# Fitting a nanobody to the helical face of a GGDEF domain

A binder at this site must cover exposed hydrophobic side chains while accommodating the charged and polar groups among them. The target is a GGDEF domain-containing protein from Gammaproteobacteria, and the site is largely helical.

Target sequence: MIFDSLNTSFRDSMSGLYNEEYFTEVFQREWHRMLRESDTLSIIMVHPHLDIDDPNDQASFKLISEIVESSIKRASDIACRFQSNQIAIGLFNLDPQGTEKIIKRIIDSLDPQSSALFEHVNISIGAVNVLPNSQLHIDKIFQRTEILADMAQLKGKNTYQCESL

Starting nanobody: EVQLVESGGGLVQPGRSLTLSCAASGSTFSNADMGWYRQAPGKQRELVAAILDGEPLYADSVKGRFTISRDNAKNSIYLQMNSLRPEDTALYYCARFEYTGSFRRYWGQGTQVTVSS

Predicted structure:
Amino acid sequence: MIFDSLNTSFRDSMSGLYNEEYFTEVFQREWHRMLRESDTLSIIMVHPHLDIDDPNDQASFKLISEIVESSIKRASDIACRFQSNQIAIGLFNLDPQGTEKIIKRIIDSLDPQSSALFEHVNISIGAVNVLPNSQLHIDKIFQRTEILADMAQLKGKNTYQCESL
Amino acid sequence: EVQLVESGGGLVQPGRSLTLSCAASGSTFSNADMGWYRQAPGKQRELVAAILDGEPLYADSVKGRFTISRDNAKNSIYLQMNSLRPEDTALYYCARFEYTGSFRRYWGQGTQVTVSS
């Protein structure tokens, strides 16, 4: 168990994703790097609409977390369990088309044929691709991304809404 | 403490119009991001329209029919709803958004809109 604790010091034990604290630290560091290098990044918020205190919903959250992690394959990409019942994804030095491709990969992997738990899964995804500048604040970008996820919910099952700033 | 009070709901016939109002009282944040949600019985609360950094955003189902607007002098936002349909029947909530370490939605009490013959 000591080795498991050391291996998961930055990880959320329930989902296997990074924890929010580590993600936030990495995202802030990458934000300033993209600002300096004039490169774009994306923030993605995944709302699975699950009650993590329900064992079936917890199992679904874990499967969705595995799909997210397998869908982000570049060494720079990072995902975390965010504010208890969400997943946040950071994609660095990636354009809007690449961002949308990753989102579609996540959604396409929610195939009920691969798990019966996905038959009742209905995720909503908000995403912002942005070229950082000194007038943009990270909290406003996160807020915008959360609002886009709320807007995606109205588009149907397993949907997304993206914006480039 | 921020309080949001919706008004302007009512019973209307299909094809008619209503304007909803949301007044913010107490502590107000000029240029705060705000929006309108709706909730039909047995359904989840859904974002219908928002003003983000002064720019409007609409759900596809209401685009072209609904218009969100802001009057900063009155600390109010409005939702002009034209060409109302029975599926627009819902309890409509005003929301103020805030992100200071975590995302929060502050809600009003809601105003009922019923579209029926």

All structures and binding effects here are a model's presumably sensible estimates, and none is measured. Numbering is sequential along each chain. Each step makes replacements in the binder and is compared with the parent sequence, the best design so far.

## L52I, E98S, Y99V and S102G

In CDR2, Leu52 touches target Arg144 and Ile147. In CDR3, Glu98 grazes target Gln143, Tyr99 meets Asp139, Phe142 and Gln143, and Ser102 touches Gln83. What if all four change?

Prediction: The variant ranks far worse and cannot be placed reliably. Losing the Tyr99 ring may contribute, but no replacement is isolated.

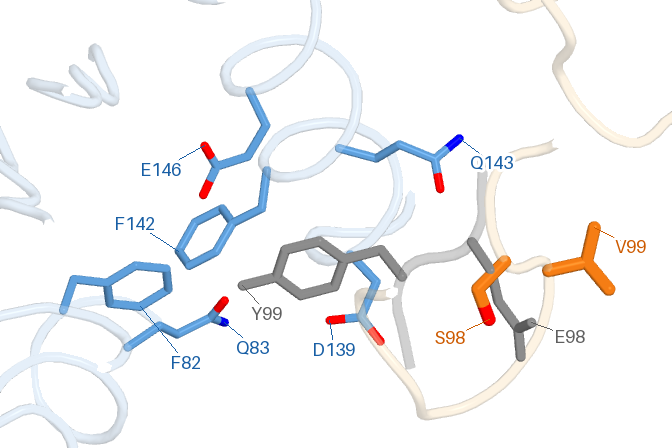
Y99V and E98S overlaid on the parent pose, with old side chains gray, new ones orange, and target residues including Phe142 and Gln143 blue. The close-ups each come from a single predicted structure, whose polar contacts are dashed; the text counts only contacts that most of the models share.

## F97I

CDR3's Phe97 rests against target Gln143 and Ile147. What does isoleucine do here?

Prediction: It is expected to reduce affinity sharply. Ile97 makes no lasting contact, and binder Gln44, Leu52 and Phe103 also lose interactions. The ring probably provides reach that isoleucine lacks.

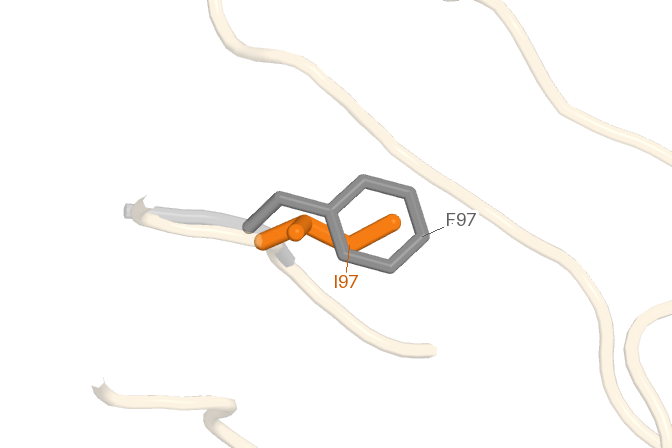
F97I in the variant's pose, with no target residue close enough to draw.

## L57M, F97V, Y99P and F103L

CDR2's Leu57 touches target Met151, while binder Phe97, Tyr99 and Phe103 surround target Gln143. How do four nonaromatic replacements fare?

Prediction: This is a much poorer predicted binder, with no dependable pose. Removing three rings together plausibly dismantles the CDR3 contact surface.

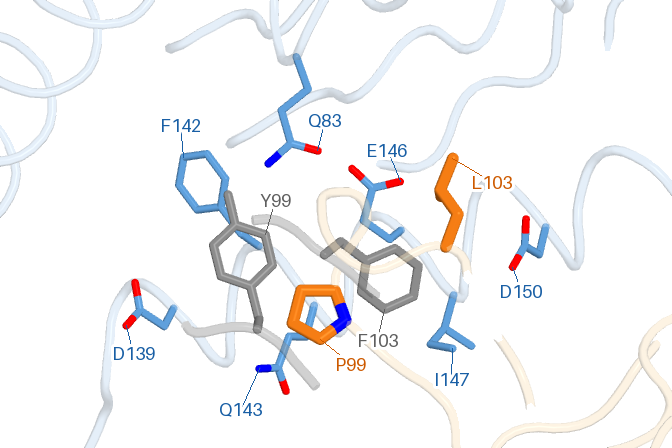
Y99P and F103L near target Phe142, Gln143 and Ile147.

## E55D

Glu55 in CDR2 has no steady partner. What does a shorter acid do?

Prediction: The ranking is about level, so the parent sequence stays. Asp55 forms a salt bridge with target Arg144, perhaps offset by binder Ala59 leaving target Leu154.

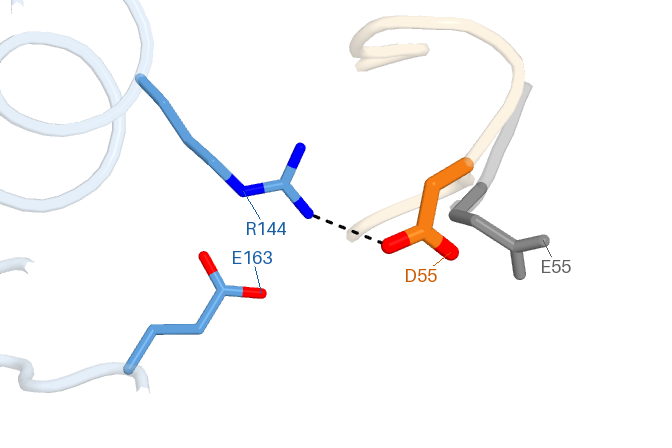
E55D beside target Arg144 and Glu163.

## D53F, A59V, F103S and R105K

Binder Asp53 and Arg105 form salt bridges with target Lys140 and Asp150, respectively. Ala59 touches target Leu154, and Phe103 covers target Gln143, Glu146 and Ile147. What follows from replacing all four?

Prediction: This step is predicted to diminish binding greatly. Phe53 and Val59 touch the target, but both bridges disappear and Ser103 loses contact. The new packing apparently cannot repay those losses.

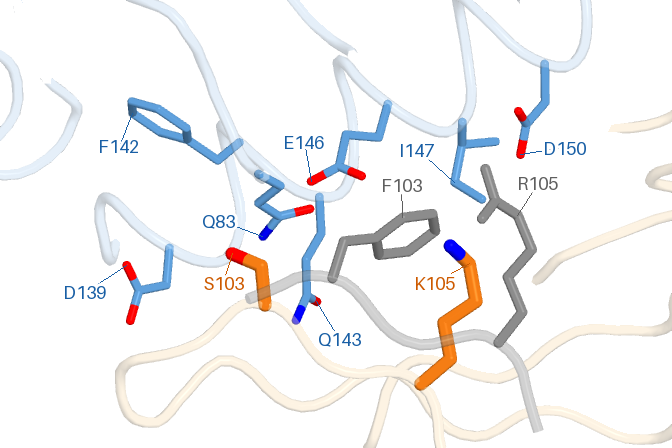
F103S and R105K near target Gln83, Glu146 and Asp150.

## A59W

CDR2's Ala59 lies against target Leu154. What happens with a large ring here?

Prediction: The design ranks worse. Trp59 reaches target Leu154 and Lys155, but binder Tyr99 loses its backbone hydrogen bond to target Gln143. The bulk may disturb how the nanobody sits.

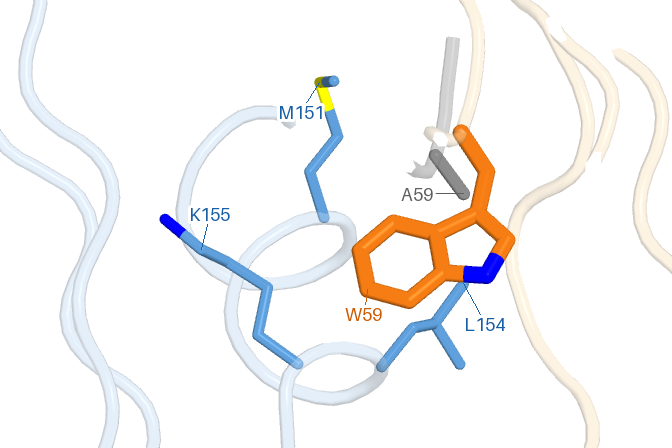
A59W beside target Met151, Leu154 and Lys155.

## F103Y

CDR3's Phe103 covers target Gln143, Glu146 and Ile147, and its backbone bonds to Gln83. Does an added hydroxyl matter?

Prediction: A far poorer predicted binder results. Tyr103 keeps the backbone bond but trades target Ile147 for Phe82, and binder Leu47 leaves target Met151. The polar tip may be difficult to accommodate.

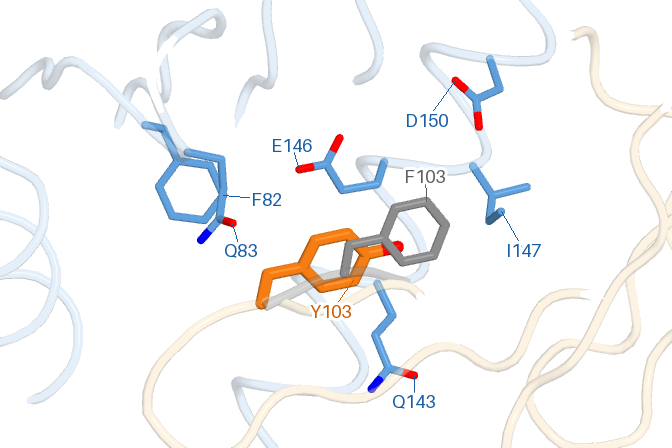
F103Y among target Phe82, Gln83, Glu146 and Ile147.

## D33N

CDR1's Asp33 pairs with target Lys140 and hydrogen-bonds to Gln143. What if its charge goes?

Prediction: Expected affinity hardly changes, and the parent sequence stays. Asn33 bonds to target Gln143 without the salt bridge, suggesting that the charge adds little here.

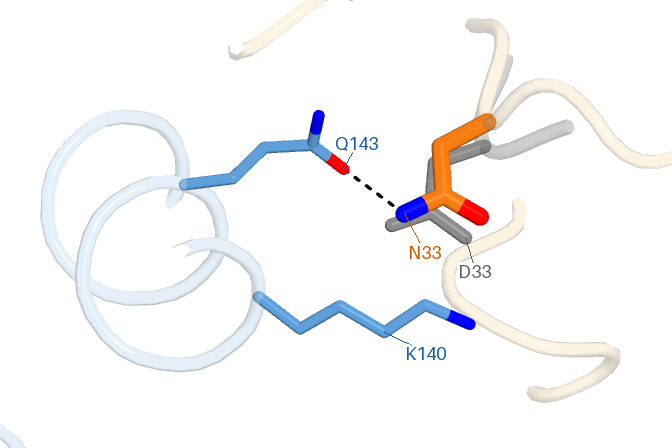
D33N beside target Lys140 and Gln143.

## Y99L

Binder Tyr99 lies across target Asp139, Phe142 and Gln143. How does leucine compare?

Prediction: Leucine ranks far worse, and no trustworthy pose emerges. Hydrophobicity alone seems insufficient, so a flat ring may be needed.

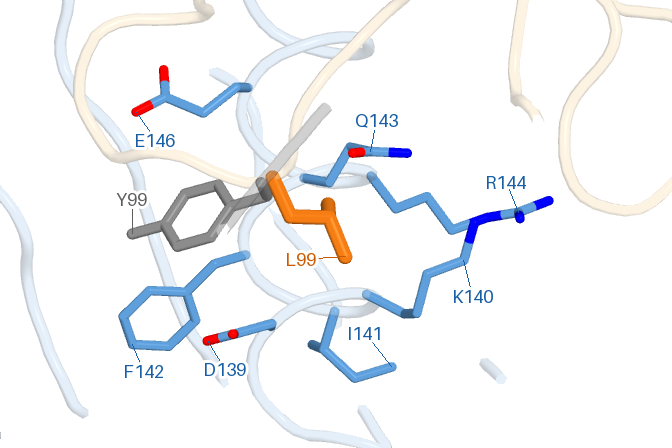
Y99L overlaid on the parent pose near target Asp139, Phe142 and Gln143.

## R105Y

CDR3's Arg105 forms a salt bridge with target Asp150. What does tyrosine offer?

Prediction: It is expected to reduce affinity substantially. Tyr105 hydrogen-bonds to the same aspartate, but a neutral donor probably cannot replace the positive charge.

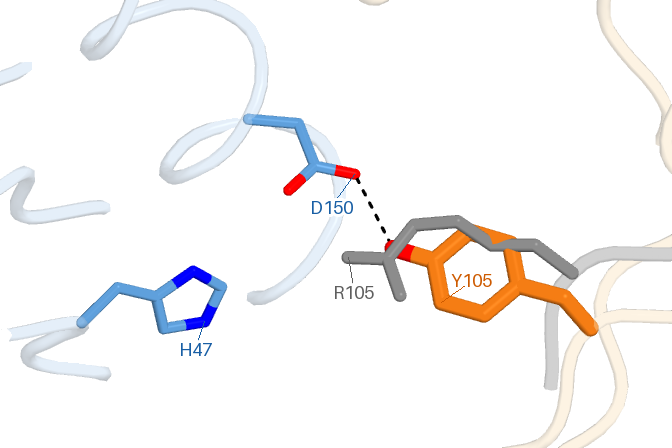
R105Y beside target His47 and Asp150.

## F103R

Binder Phe103 touches both acidic Glu146 and nonpolar Ile147 on the target. How does arginine fare?

Prediction: Arginine is predicted to diminish binding severely. With no reliable placement, contacts cannot explain the result, though a need for a nonpolar ring would also fit F103Y.

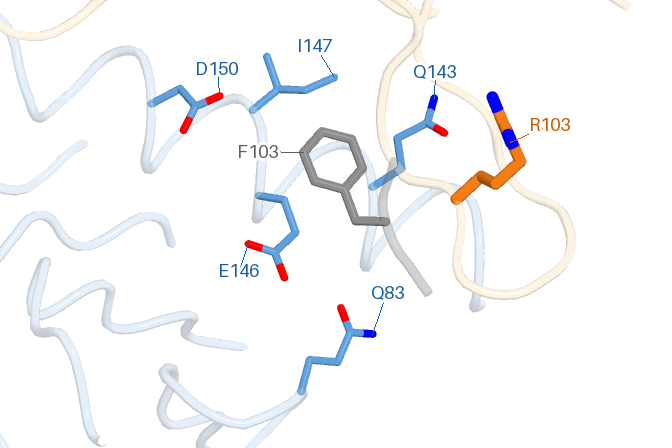
F103R overlaid on the parent pose near target Glu146 and Ile147.

## N31D, G54D, E55D and Y99F

Asn31 in CDR1 and Gly54 and Glu55 in CDR2 lack steady contacts, while Tyr99 meets target Asp139, Phe142 and Gln143. What do three aspartates and a phenylalanine bring?

Prediction: The combination ranks better and becomes the parent sequence. Asp31 makes a backbone hydrogen bond to target Lys140, Asp55 pairs with target Arg144, and Asp54 stays free. Phe99 keeps tyrosine's contacts and adds target Phe82. Charge matching and ring packing may both help, although E55D alone is neutral.

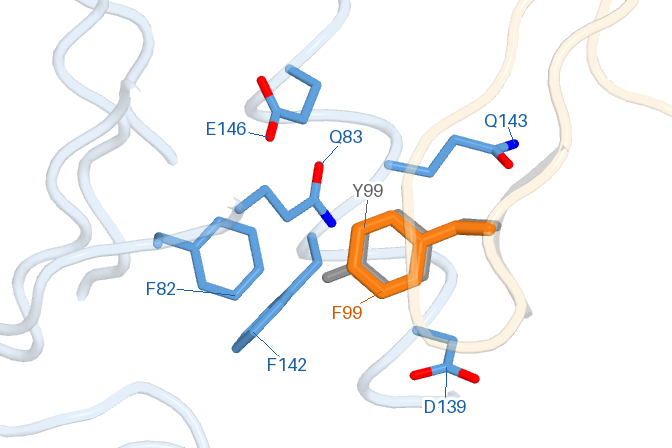
Y99F among target Phe82, Asp139, Phe142 and Gln143.

## D33A

Binder Asp33 still engages target Lys140 and Gln143. What if it shrinks to alanine?

Prediction: This is expected to enhance affinity and is carried forward. The pose shifts, with Ala33 against target Gln143 and bonded to it through the backbone. Binder Asp31 takes over the bridge to Lys140. A small residue may allow a more comfortable fit.

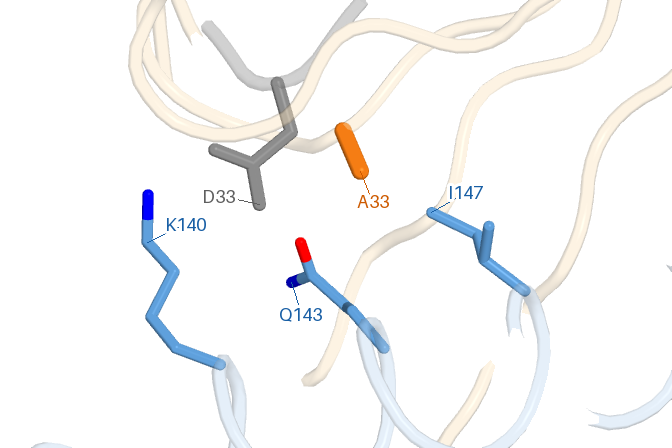
D33A near target Lys140, Gln143 and Ile147.

## L57F

Binder Leu57 rests on target Met151. What does an aromatic ring change?

Prediction: Phenylalanine is predicted to boost binding and joins the parent sequence. It lies against target Arg144 and Ile147 instead, where its flat face probably suits both the arginine and the hydrophobic patch.

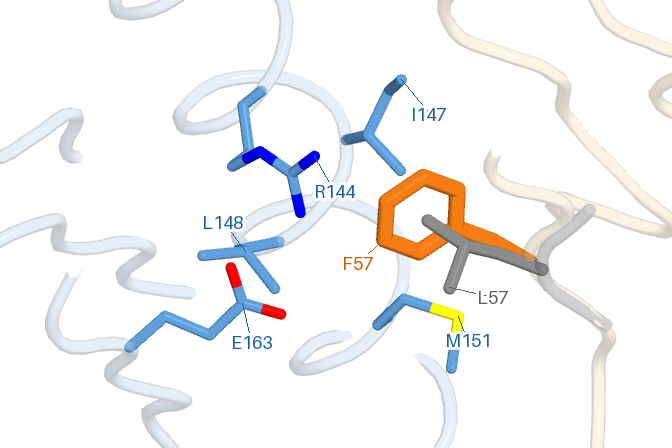
L57F near target Arg144, Ile147 and Met151.

## A33Q

Binder Ala33 sits against target Gln143. How does a long amide fare there?

Prediction: It ranks far worse. Gln33 still touches that glutamine, but its backbone bond disappears, as does binder Asp31's salt bridge. Crowding is a likely cause.

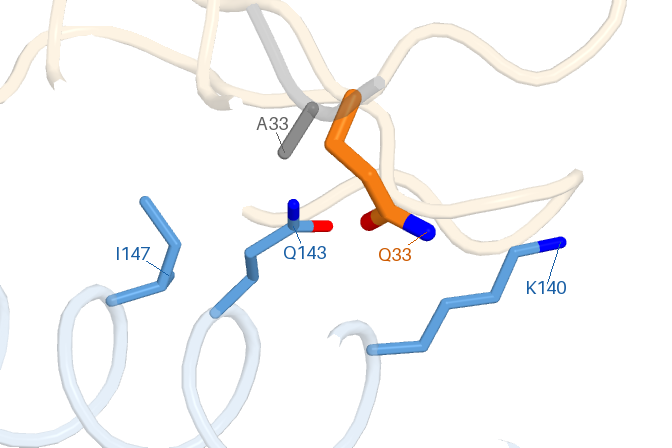
A33Q near target Lys140, Gln143 and Ile147.

## L52Y

Binder Leu52 now touches target Lys140 and Arg144. What comes of tyrosine?

Prediction: The variant is a poorer predicted binder. Tyr52 bonds to the backbone of target Lys140 and also reaches Gln143 and Ile147, so the contacts do not explain the decline.

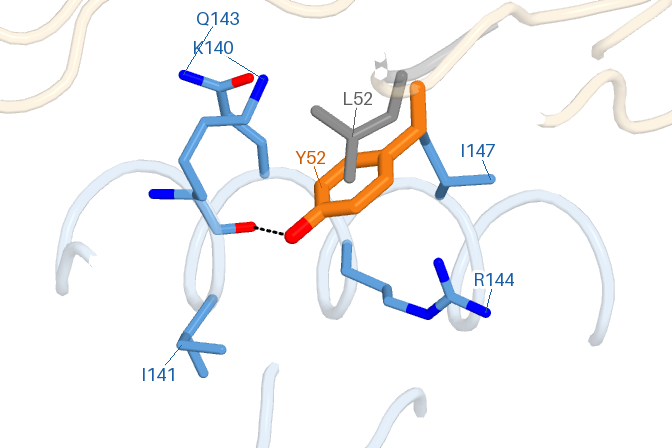
L52Y among target Lys140, Gln143, Arg144 and Ile147.

## A33T

Binder Ala33 presents a methyl group to target Gln143. How does threonine compare?

Prediction: The two rank about equally, and alanine stays. Thr33 hydrogen-bonds to target Lys140 and Gln143, while binder Asp31 loses its salt bridge. These effects may cancel.

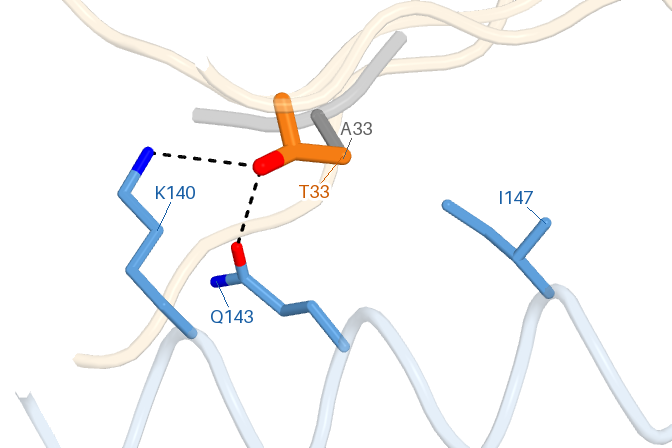
A33T near target Lys140, Gln143 and Ile147.

## L52R, F57I, F103L and R105N

Binder Leu52 and Phe57 flank target Arg144, Phe103 now meets target Phe82, Gln83 and Phe142, and Arg105 pairs with target Glu146 and Asp150. What if all four are replaced?

Prediction: The set is expected to reduce affinity greatly. In a different pose, Arg52 barely reaches the target, Ile57 moves to target Met151, Leu154 and Lys155, and Leu103 and Asn105 meet target Arg144. Losing rings and salt bridges together probably undoes the original fit.

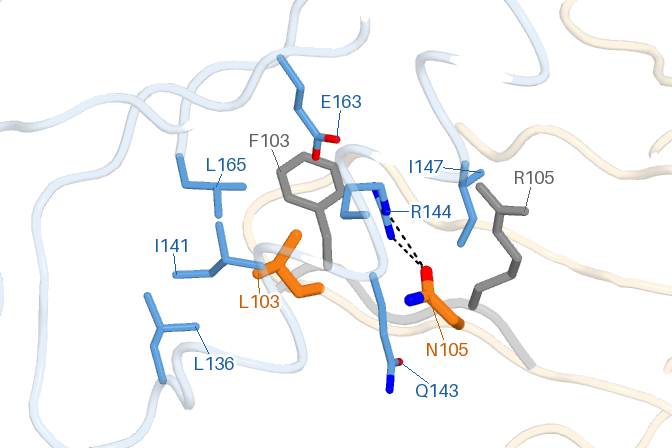
F103L and R105N in the variant's pose near target Ile141, Arg144 and Leu165.

## What does this target want from a binder?

The best design carries N31D, D33A, G54D, E55D, L57F and Y99F. It ranks far better than the start, and its interface is predicted with confidence.

Final sequence: EVQLVESGGGLVQPGRSLTLSCAASGSTFSDAAMGWYRQAPGKQRELVAAILDDDPFYADSVKGRFTISRDNAKNSIYLQMNSLRPEDTALYYCARFEFTGSFRRYWGQGTQVTVSS

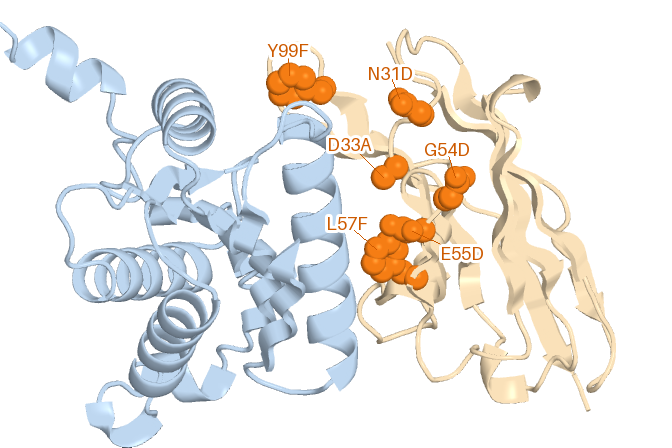
The final complex, with the target pale blue, the binder pale orange and the replaced side chains as orange spheres.

The predictions favor an aromatic CDR3, with phenylalanine at 97 and 103 and phenylalanine or tyrosine at 99. In CDR2, they favor Leu52 and Phe57 around target Arg144. Framework Tyr37 and Leu47 cover target Asp150, though neither is varied.

The favored charges mirror the helix: binder Asp31, Asp53 and Asp55 face target Lys140 and Arg144, while binder Arg105 faces target Glu146 and Asp150. Position 33 does best with a small, neutral alanine or threonine.

The predictions disfavor stripping CDR3 of its rings, putting a polar group at 103, removing the charge at 105, and placing bulky residues at 33, 52 or 59, even where they add contacts.